# Editing a minibinder against a CS domain-containing protein

The target was a eukaryotic CS domain-containing protein.

Target sequence: MPLSKDDVSGIETVAHYTHDEDQAYLMLYGEGVFETIPIEADYTVGDMKLWLNFHKGKDPAEYDLVGPKGCWKMGAGSEVLGDEVVISEVMGERFENKWLMQLSLFPKKKSEASGQWESTFETIEEWVPPPPEEAWDEEDDDEEKWKKDVEKSEADN

Starting binder sequence: SRRRRRLRRLLKRLLKELLKKIREKHGTSALSDEDVDEIIDDLFESGLSEKEIKEKVFDILKELAKKYEDMMHVIADIMVYIAMQ

The two are predicted to dock like this:
Amino acid sequence: MPLSKDDVSGIETVAHYTHDEDQAYLMLYGEGVFETIPIEADYTVGDMKLWLNFHKGKDPAEYDLVGPKGCWKMGAGSEVLGDEVVISEVMGERFENKWLMQLSLFPKKKSEASGQWESTFETIEEWVPPPPEEAWDEEDDDEEKWKKDVEKSEADN
Amino acid sequence: SRRRRRLRRLLKRLLKELLKKIREKHGTSALSDEDVDEIIDDLFESGLSEKEIKEKVFDILKELAKKYEDMMHVIADIMVYIAMQ
């Protein structure tokens, strides 16, 4: 069931994300917005637009929500999402594992020719994380781990 | 620990790469690579937990996103990546 204004009024931002096995979080960013909120399995894109309207004064007619944001481990491209889209379903494993999720606000522009609000979304630049550190750093850490295990055993005696 | 040393190196690398992209687009040099090293080393030497250090880095990233709005997508991705480390 869609959320009401009363429902979204009670959804408060969090200052910092902390992974929680029981609570999913969504980052909403773009158009002067950069917020993280808790979400539930049945929340839709339309619910987030209502949240943005209530808390940030964003007119749902004037932007699109875009996702799922391609992440460094996912191959899926981003697309404009319809209001009926269930966020947990489009996010899939990311929602199931309670990993921090993202949706981006992209402005629409009112066409002078048609008078219609039109999407401006084309693509989002994908950020690629740095490669893992080199193997020689890991060999040093393995030796340090061994030394700590010996020190711990001696302290227990 | 090995995990803590890896996090320190990772955060330095992520911030330096972000600032390089910002300099390429905007010409700014608000923070140097040496400034990043100092900021991150001070955080790790301040007695903060890894969670608290990540929170301080998130504050820095949010400020950069406010100043360089065209970098929000990259910064949001970096924040998600850090949150999962």

Every structure and every verdict on binding here came from computation, not from experiment.

## 1. M84F

The M84F edit left predicted binding about the same. In the binder's fourth helix, Met84 lay against the target's Trp72 and Trp99, and phenylalanine met the same pair. An aromatic ring apparently offered little over methionine, and the starting design remained the parent.

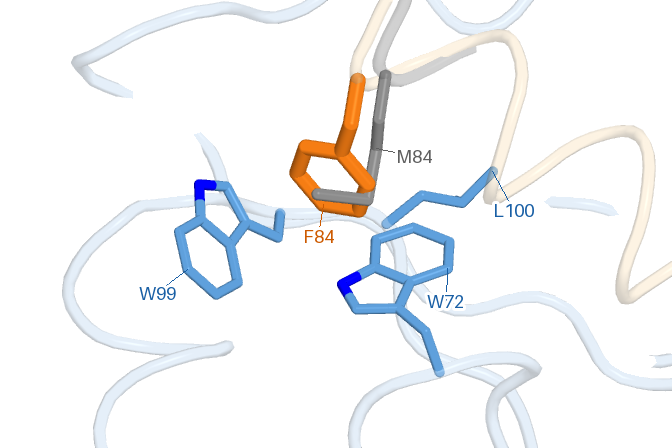
M84F beside target Trp72, Trp99 and Leu100, with the old side chain in gray, the new one in orange and target residues in blue. Dashes in these pictures mark polar contacts in a single prediction; the text goes by what most predictions agree on, which may be fewer bonds.

## 2. A76R

A76R was predicted to weaken binding severely. The binder's Ala76, in helix 4, nestled against target Tyr29 and Phe34, whereas the mutant could not be placed reliably on the target. A long, charged side chain probably did not fit where a methyl group had met two aromatic rings.

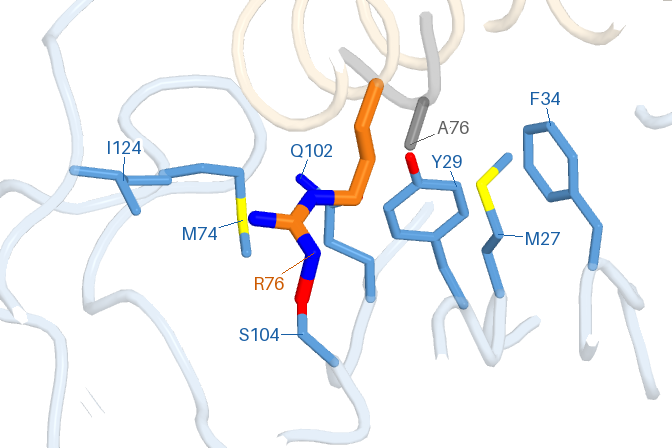
A76R among target residues including Met27, Tyr29 and Phe34.

## 3. E55S

With E55S, the modelled interaction hardly changed. Glutamate and serine at this helix 3 position both touched target His16. Elsewhere, binder Met72 gained contact with target Tyr29, while binder Asp59 lost its hydrogen bond to His16 and binder Ala76 lost contact with target Phe34.

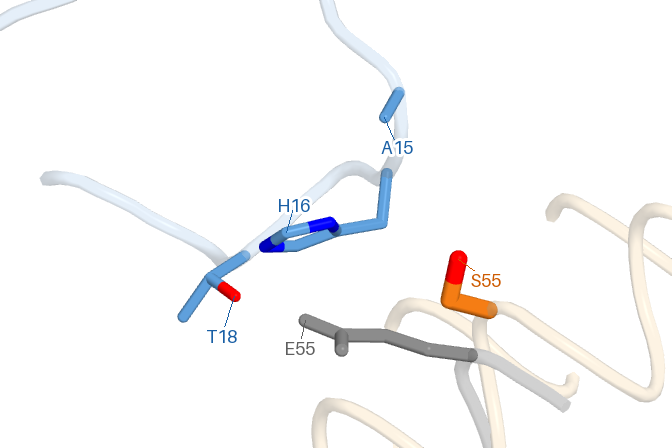
E55S with target Ala15, His16 and Thr18.

## 4. M84L

The M84L mutant came out level with the parent in the prediction. Leucine kept methionine's contact with target Trp99 and traded Trp72 for Cys71. As with phenylalanine, one hydrophobic side chain seemed to serve about as well as another.

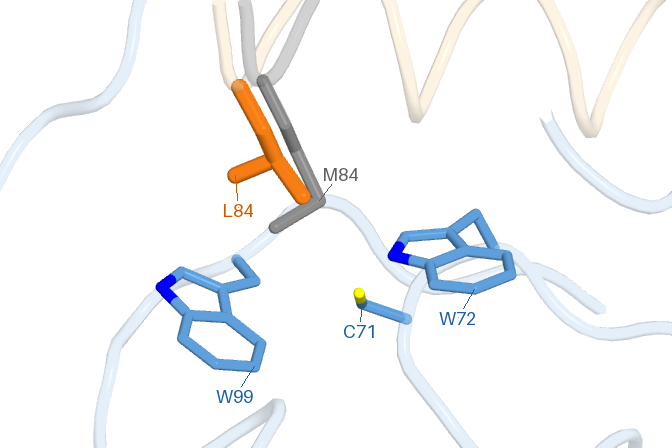
M84L near target Cys71, Trp72 and Trp99.

## 5. I75N

The predicted effect of I75N was strongly negative. Binder Ile75, in helix 4, only grazed target Phe34, yet the mutant had no dependable bound arrangement. So slight a contact could not explain this. Isoleucine may instead have supported the binder's own hydrophobic core, a role that suits polar asparagine poorly.

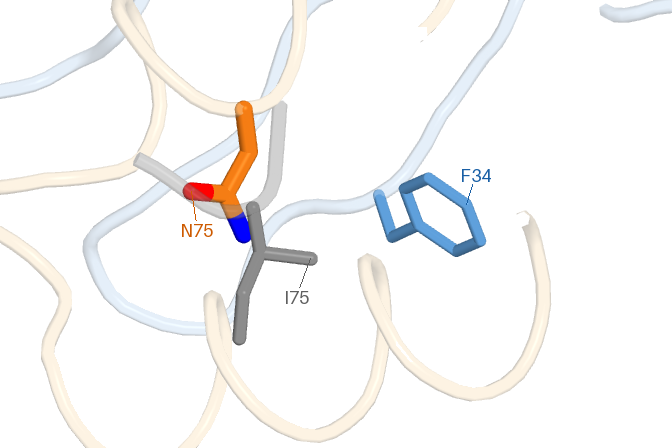
I75N alongside target Phe34.

## 6. R9M

R9M made little difference to predicted binding. In helix 1, binder Arg9 formed a salt bridge with target Glu133, while methionine leaned on target Trp136 instead. Binder Arg13 picked up a salt bridge to Glu133, which may have made up for the loss.

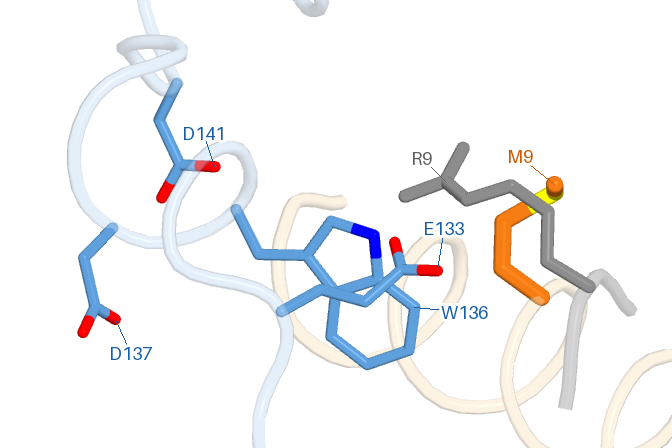
R9M with target Glu133, Trp136, Asp137 and Asp141.

## 7. E55K

The predicted effect of E55K was neutral. Lysine rested against target His16 as glutamate had, and binder Asp59 again lost its hydrogen bond to that histidine. With acidic, neutral and basic residues all faring alike, charge at binder position 55 appeared to matter little.

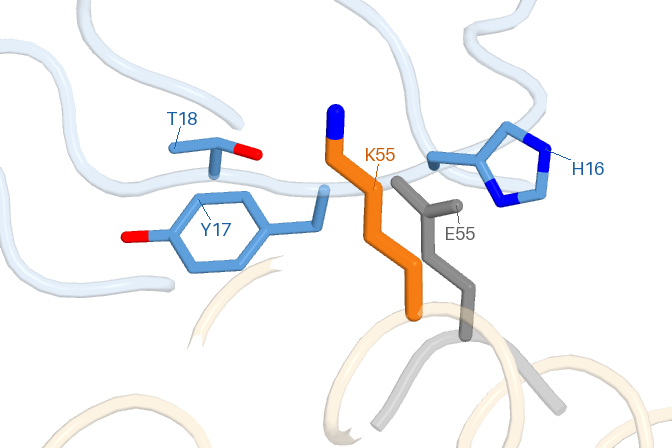
E55K next to target His16, Tyr17 and Thr18.

## 8. H73Q

H73Q left the modelled interaction about as strong as before. Binder His73, in helix 4, contacted target Tyr29 and Ile124, and glutamine preserved both contacts. Its similar reach and polarity probably made it an adequate stand-in.

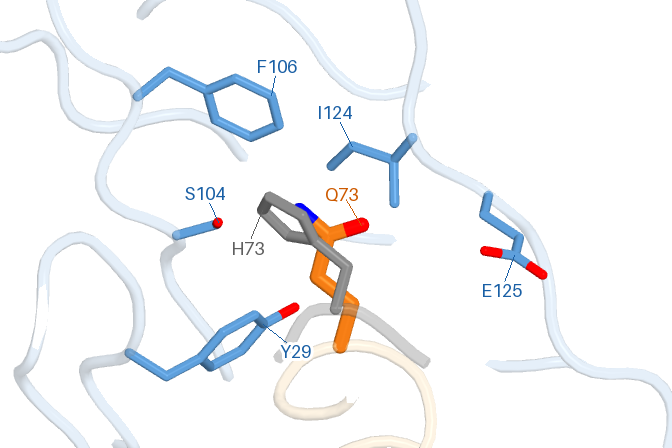
H73Q among target residues including Tyr29 and Ile124.

## 9. I75Y

I75Y came out behind the parent in the prediction. Tyrosine, like isoleucine, only brushed target Phe34. Next door, binder Ala76 lost contact with that ring, while binder His73 gained one with target Glu125. Together with I75N, this suggested that position 75 helped seat the helix and preferred an aliphatic side chain.

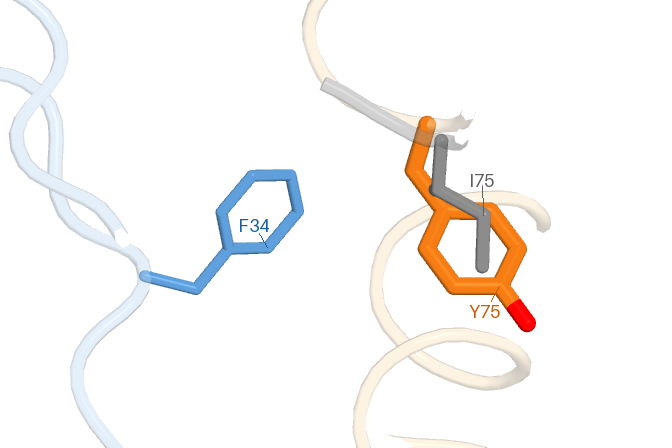
I75Y beside target Phe34.

## 10. S1N

S1N was predicted to leave binding essentially unchanged. Neither serine nor asparagine held a lasting contact with the target from the binder's N-terminal loop. A salt bridge appeared between binder Arg5 and target Glu144, with no evident benefit.

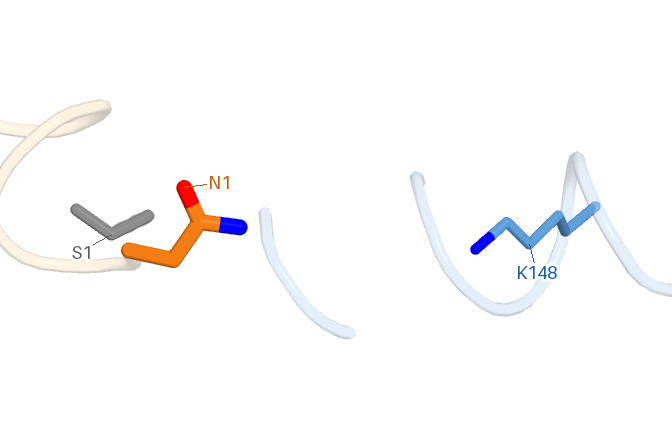
S1N with target Lys148.

## 11. H73I

The modelled interaction got weaker with H73I. Isoleucine retained histidine's contacts with target Tyr29 and Ile124 and added Phe106, so the contacts alone did not explain the decline. Since glutamine was tolerated, the site may prefer a polar residue, or a side chain that does not branch next to the backbone.

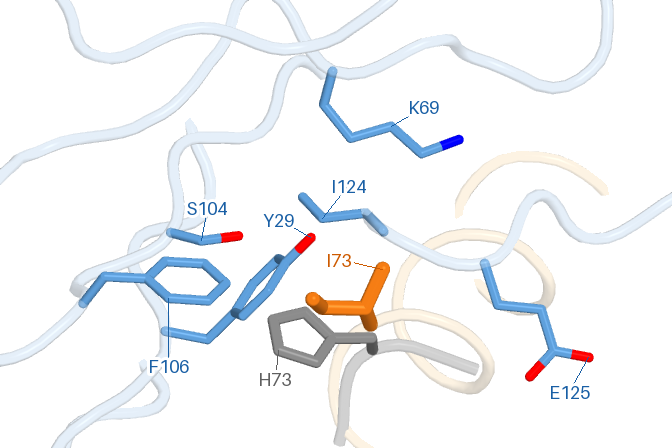
H73I among target residues including Tyr29, Phe106 and Ile124.

## 12. A76Q

A76Q was predicted to diminish binding sharply. Where alanine had fitted against target Tyr29 and Phe34, glutamine gave no trustworthy model of the complex. Because neutral glutamine fared much like charged arginine, size was the likelier problem at binder position 76.

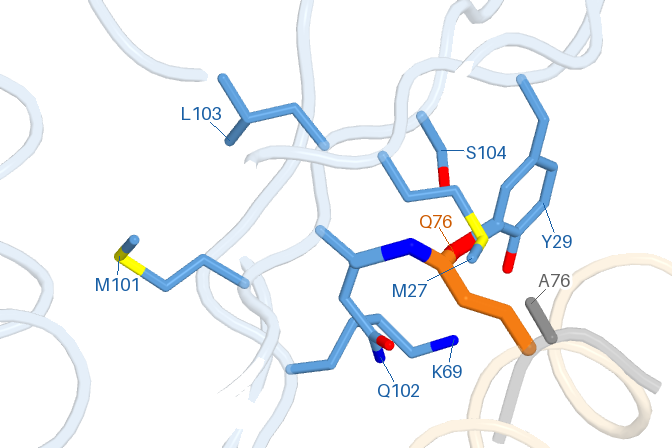
A76Q among target residues including Met27, Tyr29 and Gln102.

## 13. R6Y

R6Y was predicted to strengthen binding. In helix 1, binder Arg6 had scarcely reached target Glu133, but tyrosine settled against both Glu133 and Trp136. Its flat ring plausibly gave the tryptophan a better surface to rest on than flexible arginine did. This mutant became the parent.

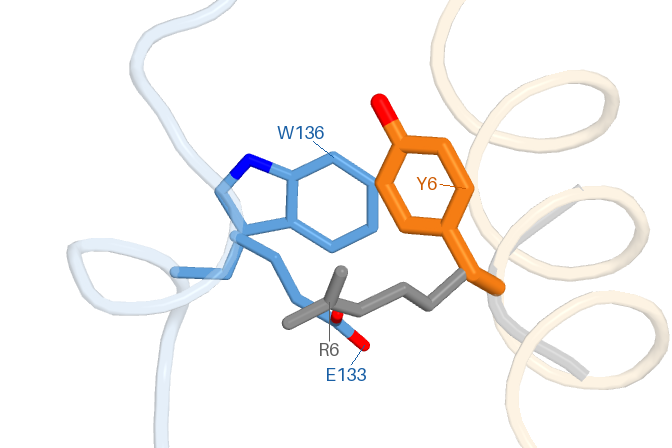
R6Y near target Glu133 and Trp136, with the old binder overlaid on the new pose.

## 14. M84Q

M84Q came out ahead of the new parent in the prediction. Glutamine gave up methionine's contact with target Trp72, stayed against Trp99 and formed a hydrogen bond to target Arg94. Binder Asp77 also gained contact with target Lys73 and a hydrogen bond to the backbone of target Met74.

An amide can make polar contacts unavailable to phenylalanine or leucine, which may explain the difference, although those two were tried on the earlier parent. M84Q was carried forward with R6Y.

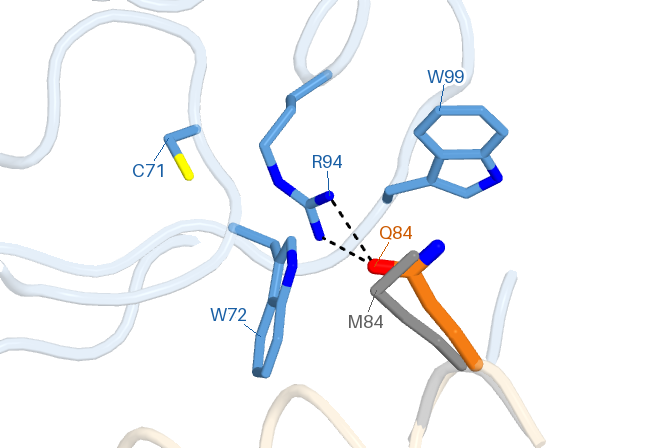
M84Q with target Cys71, Trp72, Arg94 and Trp99.

## 15. K62E

With K62E, the modelled interaction got much weaker. Binder Lys62, in helix 3, had donated a hydrogen bond to the backbone of target Ala15, while glutamate simply lay against target Phe34. Binder Asp77 also lost its new contacts with target Lys73 and Met74.

A carboxylate cannot donate a hydrogen bond to a backbone carbonyl, and these losses probably outweighed gains such as a bond between binder Glu55 and target Thr18. The parent kept its lysine.

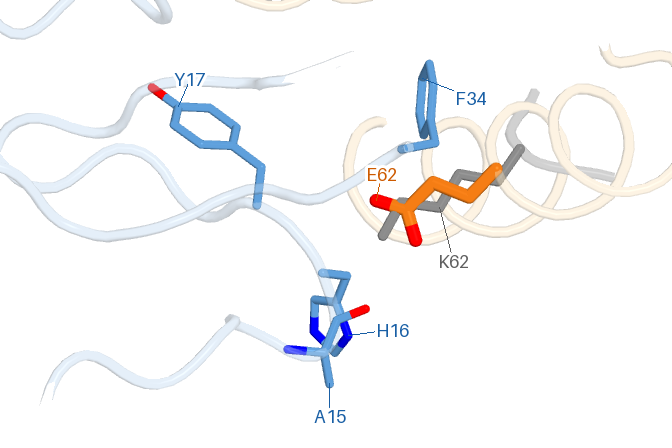
K62E beside target Ala15, His16, Tyr17 and Phe34.

## 16. A83D

A83D was predicted to boost binding. Near the end of helix 4, binder Ala83 touched target Tyr17 and Leu100. Aspartate kept both contacts and added hydrogen bonds to the target's Tyr17, His19 and Leu100 backbone. In helix 3, binder Lys51 gained a hydrogen bond to the His19 backbone, and binder Phe58 met Tyr17.

The short carboxylate seemed well placed to engage a cluster of donors that alanine could not use. The edit joined the parent.

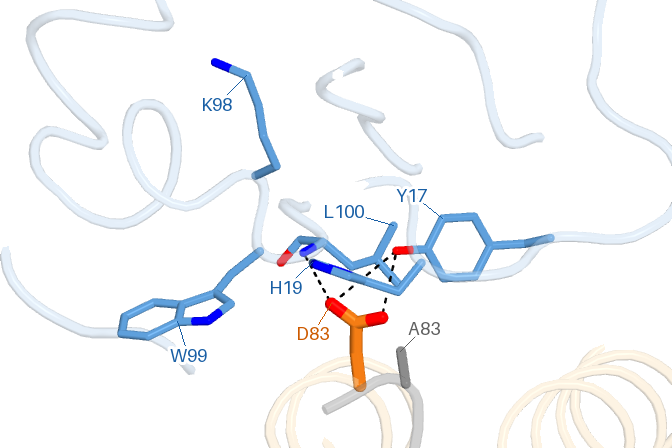
A83D among target residues including Tyr17, His19 and Leu100.

## 17. E69N

E69N finished about even with the parent in the prediction and was not kept. At this helix 4 position, both glutamate and asparagine merely skimmed target Gly32, so removing the charge probably disturbed little.

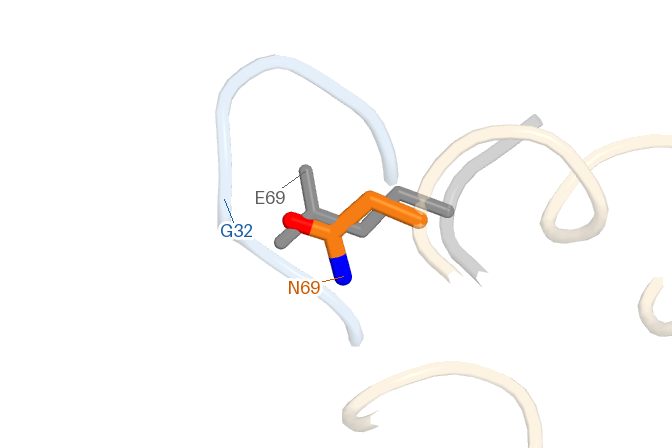
E69N next to target Gly32.

## The resulting design

The best design combined R6Y, M84Q and A83D. It came out far ahead of the start in the prediction, and its interface was modelled with confidence.

Final binder sequence: SRRRRYLRRLLKRLLKELLKKIREKHGTSALSDEDVDEIIDDLFESGLSEKEIKEKVFDILKELAKKYEDMMHVIADIMVYIDQQ

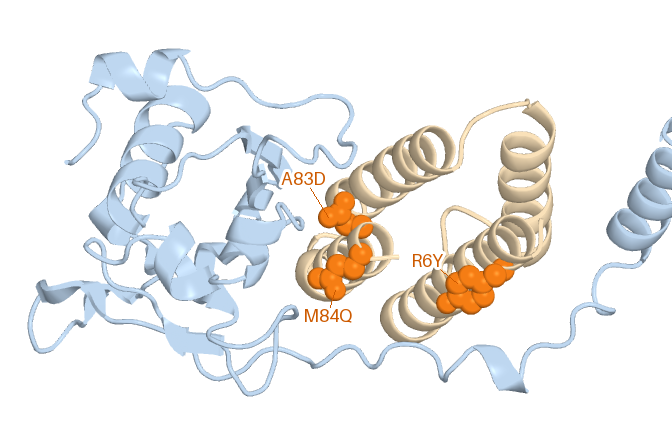
The whole final complex, with the target in pale blue, the binder in pale orange and the side chains from R6Y, A83D and M84Q as orange spheres.

## What this target wants from a binder

The predictions favored an interface built around binder helix 4. Its Met72, Ala76 and Met79 covered the target patch around Met27, Tyr29 and Phe34, while its Val74, Ile78, Val80 and Tyr81 met the surface around target Trp72 and Trp127. Binder Asp77 added hydrogen bonds to target Gln102 and the Met74 backbone. Of these binder positions only 76 was edited, and it favored tiny alanine.

Around that core, the predictions rewarded specific polar partners: aspartate at binder position 83 for target Tyr17, His19 and Leu100, and lysine at 62 for the target's Ala15 backbone. Glutamine was favored at 84, against target Trp99, though its bond to Arg94 was absent from the final model and so remained an uncertain explanation. In helix 1, the preference was for tyrosine at position 6, against target Trp136.

Binder positions 1, 9, 55 and 69 tolerated the edits tried, and 73 accepted histidine or glutamine. The predictions argued against isoleucine at 73 and tyrosine in place of Ile75, and most strongly against long side chains at 76, asparagine at 75 and glutamate at 62.